The starting design is an antibody Fv set against a BMC domain-containing protein from Bacillota, with its VH loops over one patch of the target and its VL loops alongside.

Target sequence: MLNCELIHNPSPGSLQILKRKIHDRELAAYLETHRVEAVGLIQGQLAKILVAADIAEKVANVMVTEIAGSCPQHITMIAVFGSTSAVKVAIEAVQKRG

Starting design: VH: QVQLQQPGAELVKPGASVKLSCKASGYTFTSYVMHWVKQRPGRGLEWIGRIFTGPGRIKYNEKFKSKATLTVDKPSSTAYMQLSSLTSEDSAVYYCARGWTLEIDSLDYWGQGTTVTVSS VL: QAVVTQESALTTSPGETVTLTCRSSTGAVTEGHEPNWVQEKPDHLFTGLIGGTSNRLPGVPARFSGSLIGNKAALTITGAQTEDEAIYFCALVYLGHYVFGGGTKLTVL

Here is the predicted structure of the unmutated complex.
């Protein structure tokens, strides 16, 4: 269904890869000037990803954005940025919905 | 040195609106969260909402969703909260407080508060 | 709606260790509630002390520490000083919202 992953204290290299795939320029700029404690990655079909994004924003103090990429099956990924605690809360809530 | 400057007082009439300001200095305004908090005597503290000043993303406490509107002016490093349709229940001290977002949620530096008095 | 409960008042002496607690009506306080501690001194002087359970905020003296104890968030002042006399609020996060406790008035005699 949905693939969920958590990165705690992401490395500079992993952040650079991630930032290149973010089209929200203000968020990308924000990430350049701030330490990021955690990143949640959630991947799945577009309809389920839109629901996951809504859940994540409602249940925790996080920033949510689409991660651009080449996908032959219309699989979409979102990133959830915040504290480790906030990102874990968001992922758990998304996983409970399926 | 981080400072959040707020006006000391606002006297307003019932039914009117007021726009409270919070001028930030001593740090990069767009890299932090601005929170707003209400304090009434004997009622403790109530969180109103916050705005991620860089990307402009807002979250409100459900109780204040129709009362408060949060905005920012990036060039002046100033956060604003507009309170609408004022009643005596809105008479309070209102604080802005800075927070971190991509790290630990926090409320580290606070303004001195603006005392809003709604009088007929 | 969640209620956050704190002791209304505590008294300590200079040099003593005192612990303030913060309880949630919804159950055990966890790191997911991101406990925050804020100090209020006279004339509405608010200063953040602790964020995210145990993280001391900038400029906060080392005698202040945060933790989770017995299903509650705790603020411990190790070696209390007279200037620590103040009101201490905890705040917990529920569904992305901060909810404040009623505050603990700490008296240092």
């Amino acid at each position: 269904m949905l693939n969920c992953e958590l990165i705690h204290n992401p490395s500079p290299g992993s952040l650079q890869i991630l930032k290149r795939k973010i089209h929200d320029r203000e968020l990308a700029a924000y990430l350049e000037t701030h330490r990021v404690e955690a990143v949640g990655l959630i991947q799945g079909q577009l309809a389920k990803i839109l629901v996951a994004a809504d859940i994540a924003e409602k249940v925790a103090n996080v920033m949510v954005t689409e991660i651009a990429g080449s996908c032959p099956q219309h699989i979409t990924m979102i990133a959830v940025f915040g504290s480790t605690s906030a990102v874990k809360v968001a992922i758990e809530a998304v996983q409970k919905r399926g | 040195q981080v400072q959040l400057q707020q006006p000391g007082a606002e006297l307003v009439k019932p039914g009117a609106s007021v726009k409270l300001s919070c001028k930030a200095s001593g740090y990069t305004f767009t890299s932090y969260v601005m929170h707003w908090v209400k304090q009434r005597p004997g009622r403790g503290l109530e969180w109103i909402g916050r705005i991620f000043t860089g990307p402009g993303r807002i979250k409100y406490n459900e109780k204040f969703k129709s009362k408060a509107t949060l905005t920012v002016d990036k060039p002046s490093s100033t956060a604003y909260m507009q309170l609408s349709s004022l009643t005596s229940e809105d008479s309070a001290v209102y604080y802005c407080a800075r927070g971190w977002t991509l790290e630990i949620d926090s409320l580290d530096y606070w303004g001195q508060g603006t005392t809003v008095t709604v009088s007929s | 709606q969640a209620v956050v409960t704190q002791e209304s008042a505590l008294t300590t002496s200079p040099g003593e260790t005192v612990t303030l607690t913060c309880r949630s009506s919804t159950g055990a306080v966890t790191e997911g509630h991101e406990p925050n501690w804020v100090q209020e001194k006279p004339d509405h002087l608010f200063t953040g002390l602790i964020g995210g359970t145990s993280n001391r905020l900038p400029g906060v003296p080392a005698r202040f520490s945060g933790s989770l104890i017995g299903n509650k968030a705790a603020l411990t002042i190790t070696g209390a000083q007279t200037e620590d006399e103040a009101i201490y609020f905890c705040a917990l996060v529920y569904l992305g919202h901060y909810v404040f406790g009623g505050g603990t008035k700490l008296t240092v005699l």

Numbering runs sequentially along each chain. Binder residues are marked VH or VL, and all others are the target's. Every structure and outcome here is computed, and none has been tested by experiment.

VH L102 lies against target Y30, V36, M63 and F81 and makes a backbone hydrogen bond with target E37. VH F52 and P55 also touch target M63, while VH R57, K74 and E103 form salt bridges with target D24, E26 and R35, respectively. VL L95 and G96 meet the target's V59 to N61 stretch, and VL E34 hydrogen bonds to target S83. Each variant is compared with the parent sequence, the best design so far.

Q: What happens with VH G54->D + VL G96->P?

A: The pair is predicted to weaken binding greatly, leaving no reliable pose. VL G96 had a backbone hydrogen bond to target N61, which proline's rigid ring could disturb. VH G54 grazed target E26, where aspartate might be repelled. Either could be responsible.

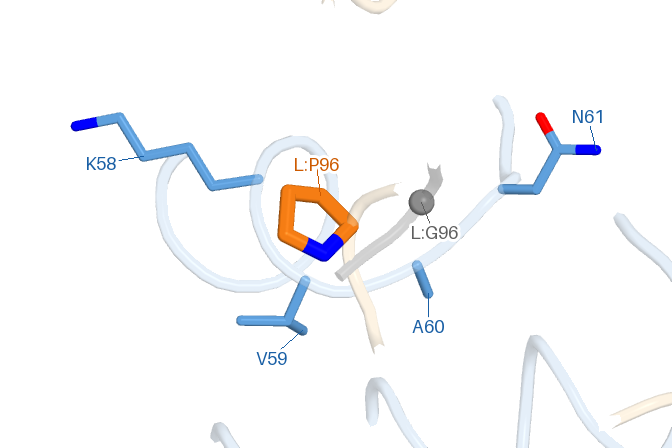
VL G96->P near target K58 to N61, with the old side chain gray, the new one orange and target residues blue. These views use one predicted model apiece and draw its polar contacts as dashes; only those that persist from model to model count as bonds in the text.

Q: How does VH T101->Y + VH L102->D fare?

A: Predicted binding is far weaker, and the complex cannot be placed with confidence. Both original residues rested on target Y30. Aspartate would put a charge among the leucine's largely nonpolar neighbors, a likely penalty, though the bulkier tyrosine may contribute.

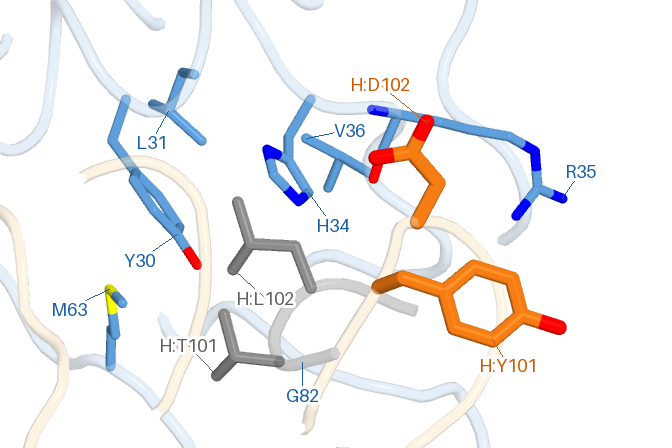
VH T101->Y + VH L102->D, laid onto the earlier pose, near target Y30, V36 and M63.

Q: What about VH S31->D + VH F52->Y?

A: Predicted binding hardly changes, so the parent sequence stays. VH D31 gives up serine's hydrogen bonds to target Y30 and T33, but keeps the one to H34 and rests against that residue. VH Y52 covers target M63 as phenylalanine did, with no new partner for its hydroxyl.

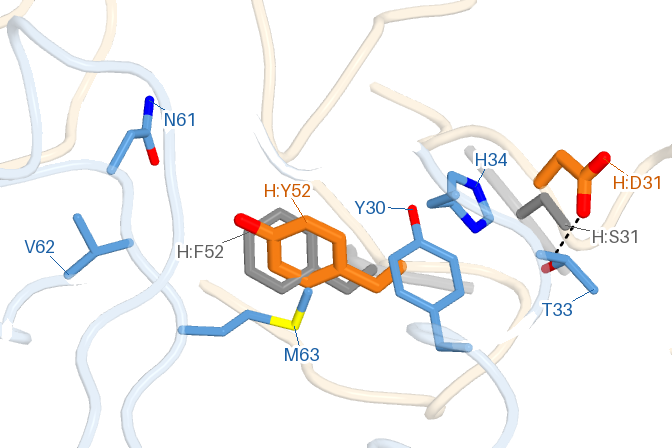
VH S31->D + VH F52->Y beside target Y30, T33, H34 and M63.

Q: What follows from VH E103->V + VL G96->A?

A: This variant is predicted to strengthen binding and becomes the parent sequence. VL A96 trades glycine's hydrogen bond to target N61 for a backbone bond with V59 and contact with A60. VH V103 still touches target R35 without the salt bridge, and VH K59 loses its bond to target K58. A snug fit for alanine's methyl group may help, but neither substitution is tested alone.

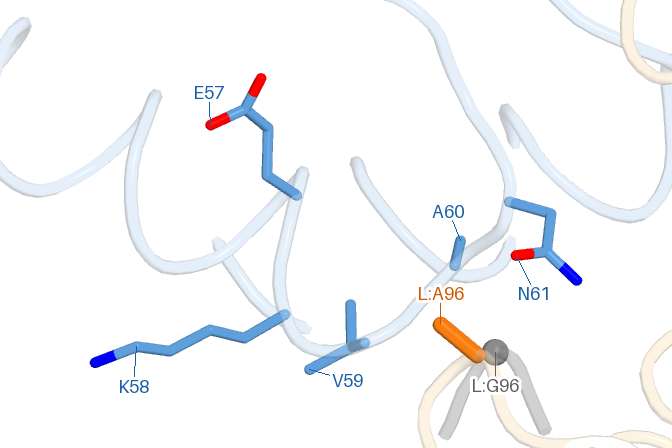
VL G96->A beside target V59, A60 and N61.

Q: Next, what does VH D105->G + VL E34->M do?

A: It is predicted to weaken binding severely, with no trustworthy pose. VH D105 hydrogen bonded to target N61, and VL E34 to target S83 and the backbone of A86. Neither glycine nor methionine offers a comparable polar side chain, which may explain the loss.

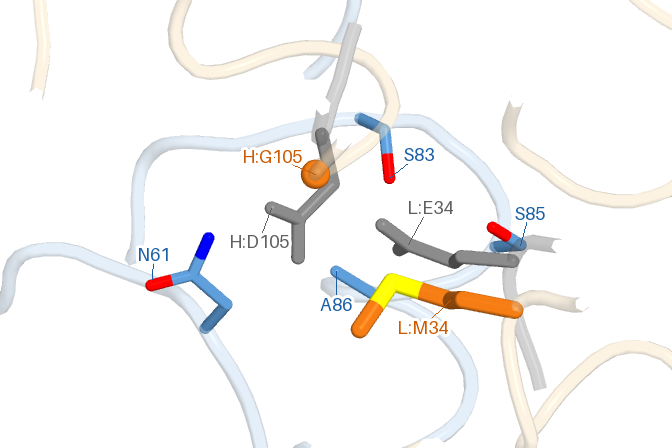
VH D105->G + VL E34->M near target N61, S83, S85 and A86.

Q: Where does VH P55->F + VH V103->D lead?

A: Binding is predicted to stay about level, and the pair is not kept. VH F55 adds target L27 and Y30 to proline's contacts with E26 and M63. VH D103 forms a salt bridge with target R35 but also sits near the negative E37. Gains and costs may cancel, or both may be small.

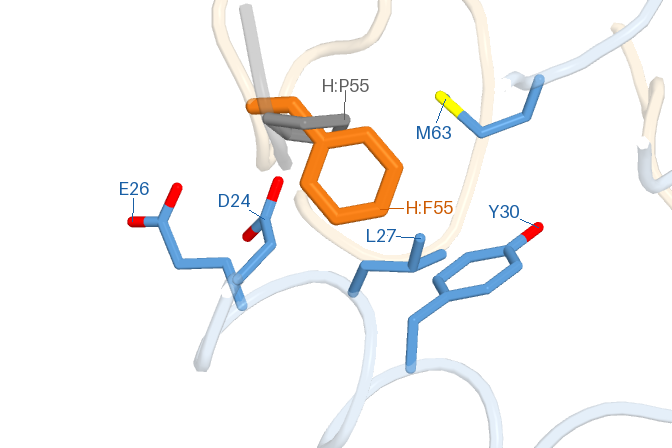
VH P55->F beside target E26, L27, Y30 and M63.

Q: And VH F52->W + VH D105->Q?

A: Together they are predicted to strengthen binding, and both are carried forward. VH W52 extends from target M63 across V62 and N61. VH Q105 loses aspartate's hydrogen bond and only brushes target N61, but VH R50 and the VL A96 backbone now bond to that residue. VH V103 also reaches target E37. The broader ring and the rearranged bonds could both contribute.

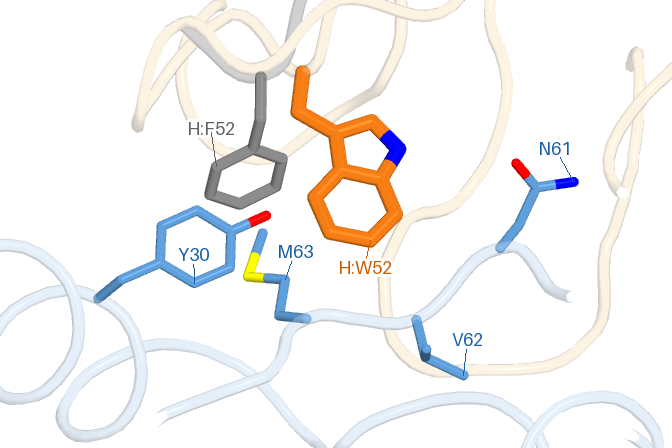
VH F52->W beside target N61, V62 and M63.

Q: What is the effect of VH T101->S + VH L102->R?

A: A large loss of binding is predicted. VH R102 keeps the backbone bond to target E37, but leaves leucine's contacts with Y30, V36, M63, F81 and G82 and lies against the like-charged R35. VH S101 loses threonine's hydrogen bond and packing with target Y30. The backbone bond seems unable to compensate for a vacated hydrophobic patch.

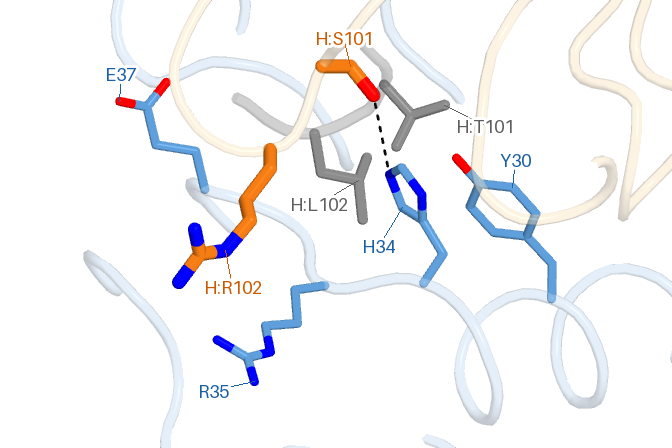
VH T101->S + VH L102->R, with the old binder laid onto the new pose, near target Y30, R35 and E37.

Q: How about VH W52->R + VH V103->T?

A: These substitutions are predicted to weaken binding. VH R52 hydrogen bonds to the backbone of target V62 but gives up tryptophan's packing along N61 to M63. VH T103 keeps contact with target R35 and loses E37. Both positions become more polar and appear to cover less of the target.

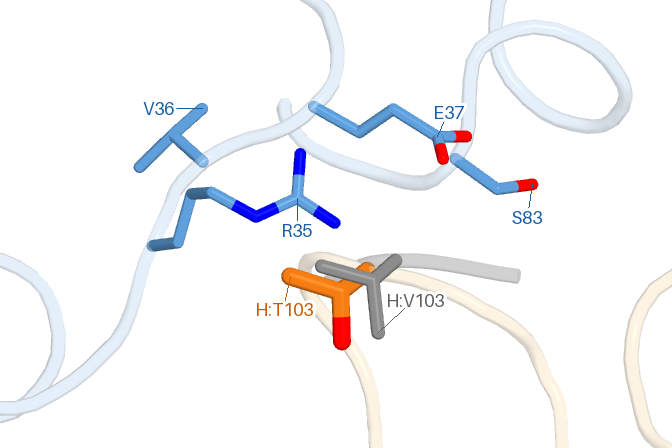
VH V103->T beside target R35, V36 and E37.

Q: What comes of VH Y32->R + VH L102->V?

A: Modelled binding falls steeply. At VH 32, old and new residues alike only skim target Y30. VH V102 retains Y30 but loses leucine's other contacts, including the backbone bond to target E37, and the VH R50 bond to target N61 goes too. Valine is hydrophobic, but probably too short for this site.

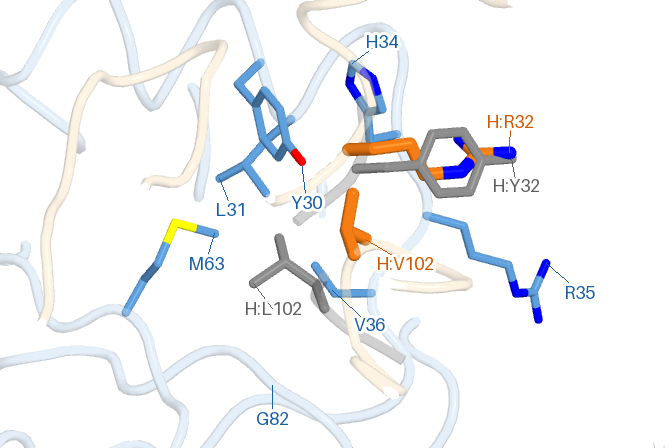
VH Y32->R + VH L102->V near target Y30, V36 and M63.

Q: What does VL E31->H + VL A96->W bring?

A: It is predicted to weaken binding sharply, and no dependable pose emerges. VL E31 had only a slight contact with target S85, whereas VL A96 lay close along target V59 to N61. Tryptophan may not fit there, although an effect of the histidine cannot be excluded.

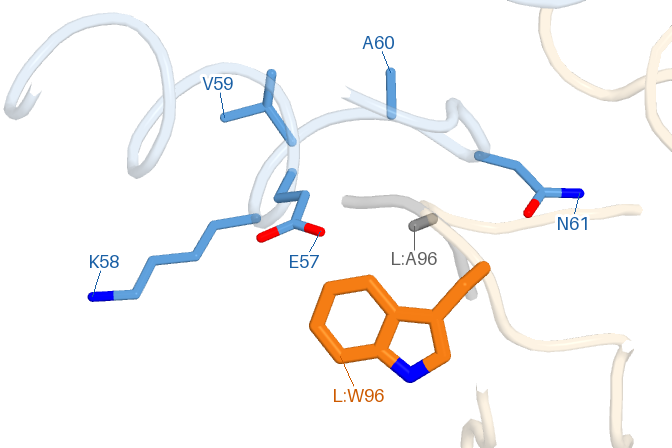
VL A96->W near target V59, A60 and N61.

Q: Suppose the substitutions are VH Q105->N + VL E34->G?

A: Expected binding is much weaker. VH N105 stays at the fringe of the target, as glutamine did. VL G34 loses the hydrogen bond to target S83 and has no lasting contact, while VL A96 loses its bond to target N61. Together with the methionine variant, this suggests that the glutamate matters, though each included a second change.

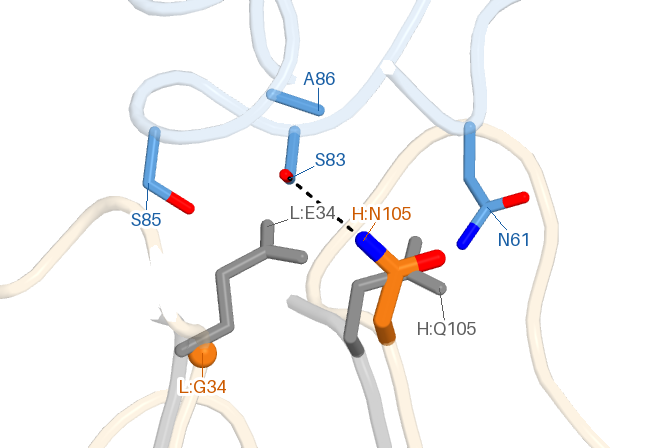
VH Q105->N + VL E34->G near target N61, S83 and S85.

Q: What happens on making VL G32->V + VL A96->K?

A: Again the prediction is a severe weakening, with the pose left uncertain. VL G32 lightly touched target S85 and V89, and valine might strain its loop. Lysine puts a long, charged chain where VL A96 met the backbone of target V59. Like tryptophan, it may need more room than exists.

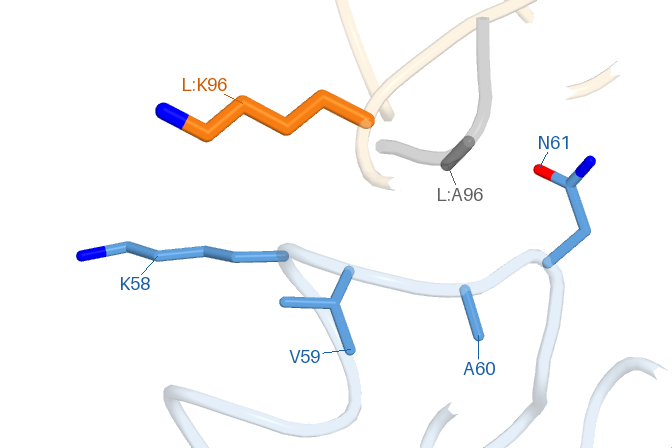
VL A96->K near target K58 to N61.

Q: How does VH L102->V + VH Q105->D compare?

A: The variant is predicted to weaken binding greatly. VH D105 regains its hydrogen bond to target N61, while VL A96 loses its own. VH V102 reaches only target Y30 and M63 and again lacks the backbone bond to E37. Since earlier parents carried that aspartate and both valine variants fare badly, the lost leucine is the likelier cause.

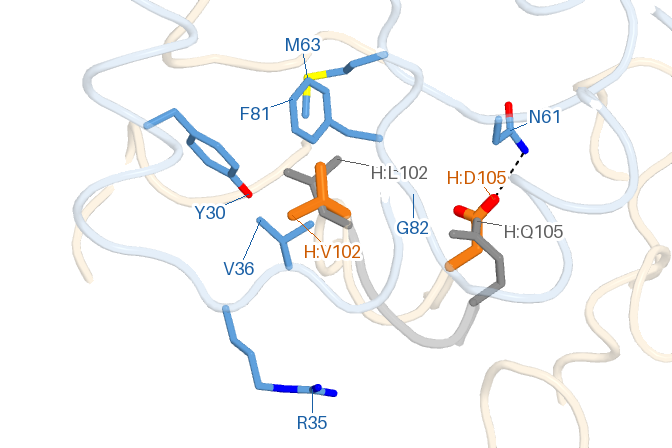
VH L102->V + VH Q105->D near target Y30, N61, M63 and F81.

Q: What about VH R50->A + VL G32->P?

A: Predicted binding drops a long way. VL P32 sits more firmly than glycine on target S85 and V89. However, VH A50 cannot make arginine's hydrogen bond to target N61, and VH W52 slips off N61 and V62. The arginine may support its neighbor, or the proline may shift the fit.

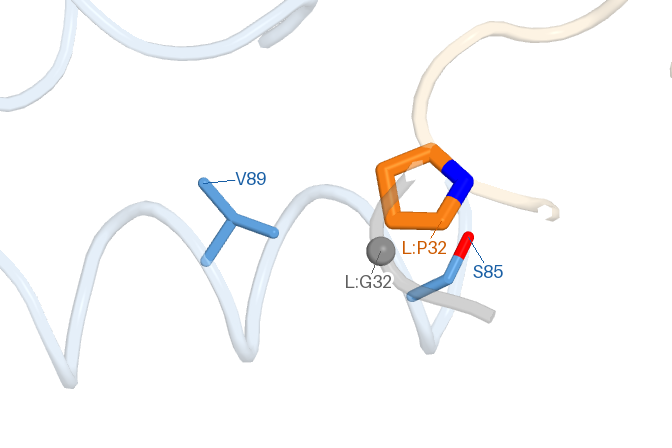
VL G32->P beside target S85 and V89.

Q: What results from VH P55->F + VH V103->Y?

A: This pair is predicted to strengthen binding and gives a new parent sequence. VH F55 adds target E26 and L27 to proline's contacts with Y30 and M63. VH Y103 keeps valine's contacts with target R35 and E37 and adds a hydrogen bond to R35. An uncharged, polar ring may suit these opposite charges better than aspartate did, but that earlier variant had a different parent, so the credit stays shared.

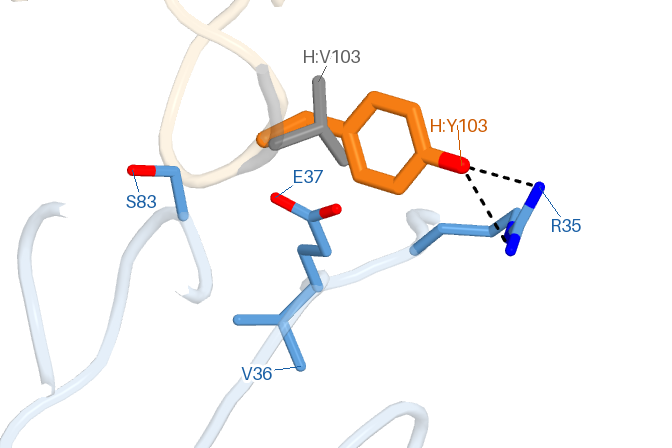
VH V103->Y beside target R35, V36 and E37.

Q: What does VH L102->F + VH Y103->V do?

A: It is predicted to weaken binding and is not kept. VH F102 holds all of leucine's contacts and adds target L27 and L31. VH V103 loses the hydrogen bond to target R35 and most of tyrosine's packing, and VH W52 leaves target N61. The loss could reflect the missing tyrosine, a larger ring displacing its neighbors, or both.

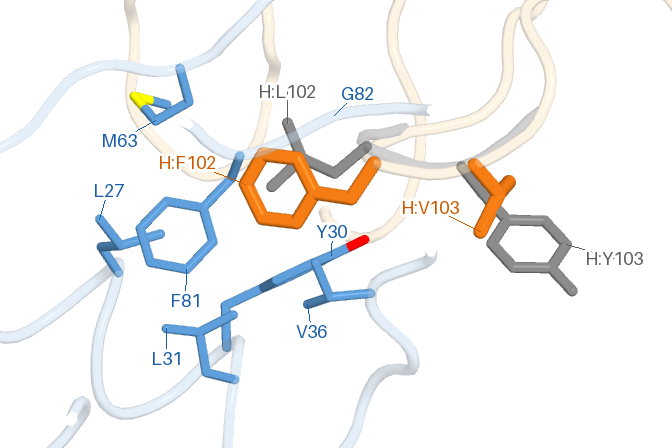
VH L102->F + VH Y103->V near target L27, Y30, L31 and F81.

The best design overall carries VH F52->W + VH P55->F + VH E103->Y + VH D105->Q + VL G96->A. It has a confidently modelled interface and is predicted to bind far more strongly than the start.

Final design: VH: QVQLQQPGAELVKPGASVKLSCKASGYTFTSYVMHWVKQRPGRGLEWIGRIWTGFGRIKYNEKFKSKATLTVDKPSSTAYMQLSSLTSEDSAVYYCARGWTLYIQSLDYWGQGTTVTVSS VL: QAVVTQESALTTSPGETVTLTCRSSTGAVTEGHEPNWVQEKPDHLFTGLIGGTSNRLPGVPARFSGSLIGNKAALTITGAQTEDEAIYFCALVYLAHYVFGGGTKLTVL

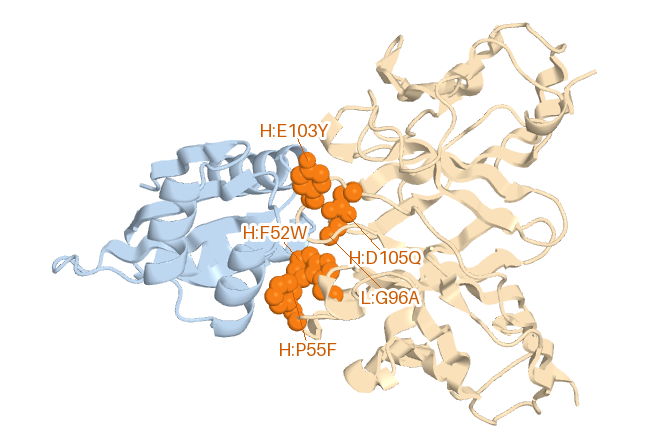
The whole final complex, with the target pale blue, the binder pale orange and the side chains that differ from the start as orange spheres.

Because the substitutions come in pairs, preferences at single positions remain inferences. The predictions favor leucine at VH 102, filling the patch around target Y30, V36, M63 and F81 while its backbone bonds to E37. Around it they favor aromatic residues: VH W52 along target N61 to M63, VH F55 over target L27 and Y30, and VH Y103 across target R35 and E37. They also favor alanine at VL 96, close to target V59 and A60, and keeping the hydrogen bonds from VH R50 to target N61 and from VL E34 to target S83.

The predictions argue against charged or shorter residues at VH 102, proline or large side chains at VL 96, and removing those polar partners. An added contact or salt bridge does not reliably improve predicted binding, especially when neighboring contacts are lost.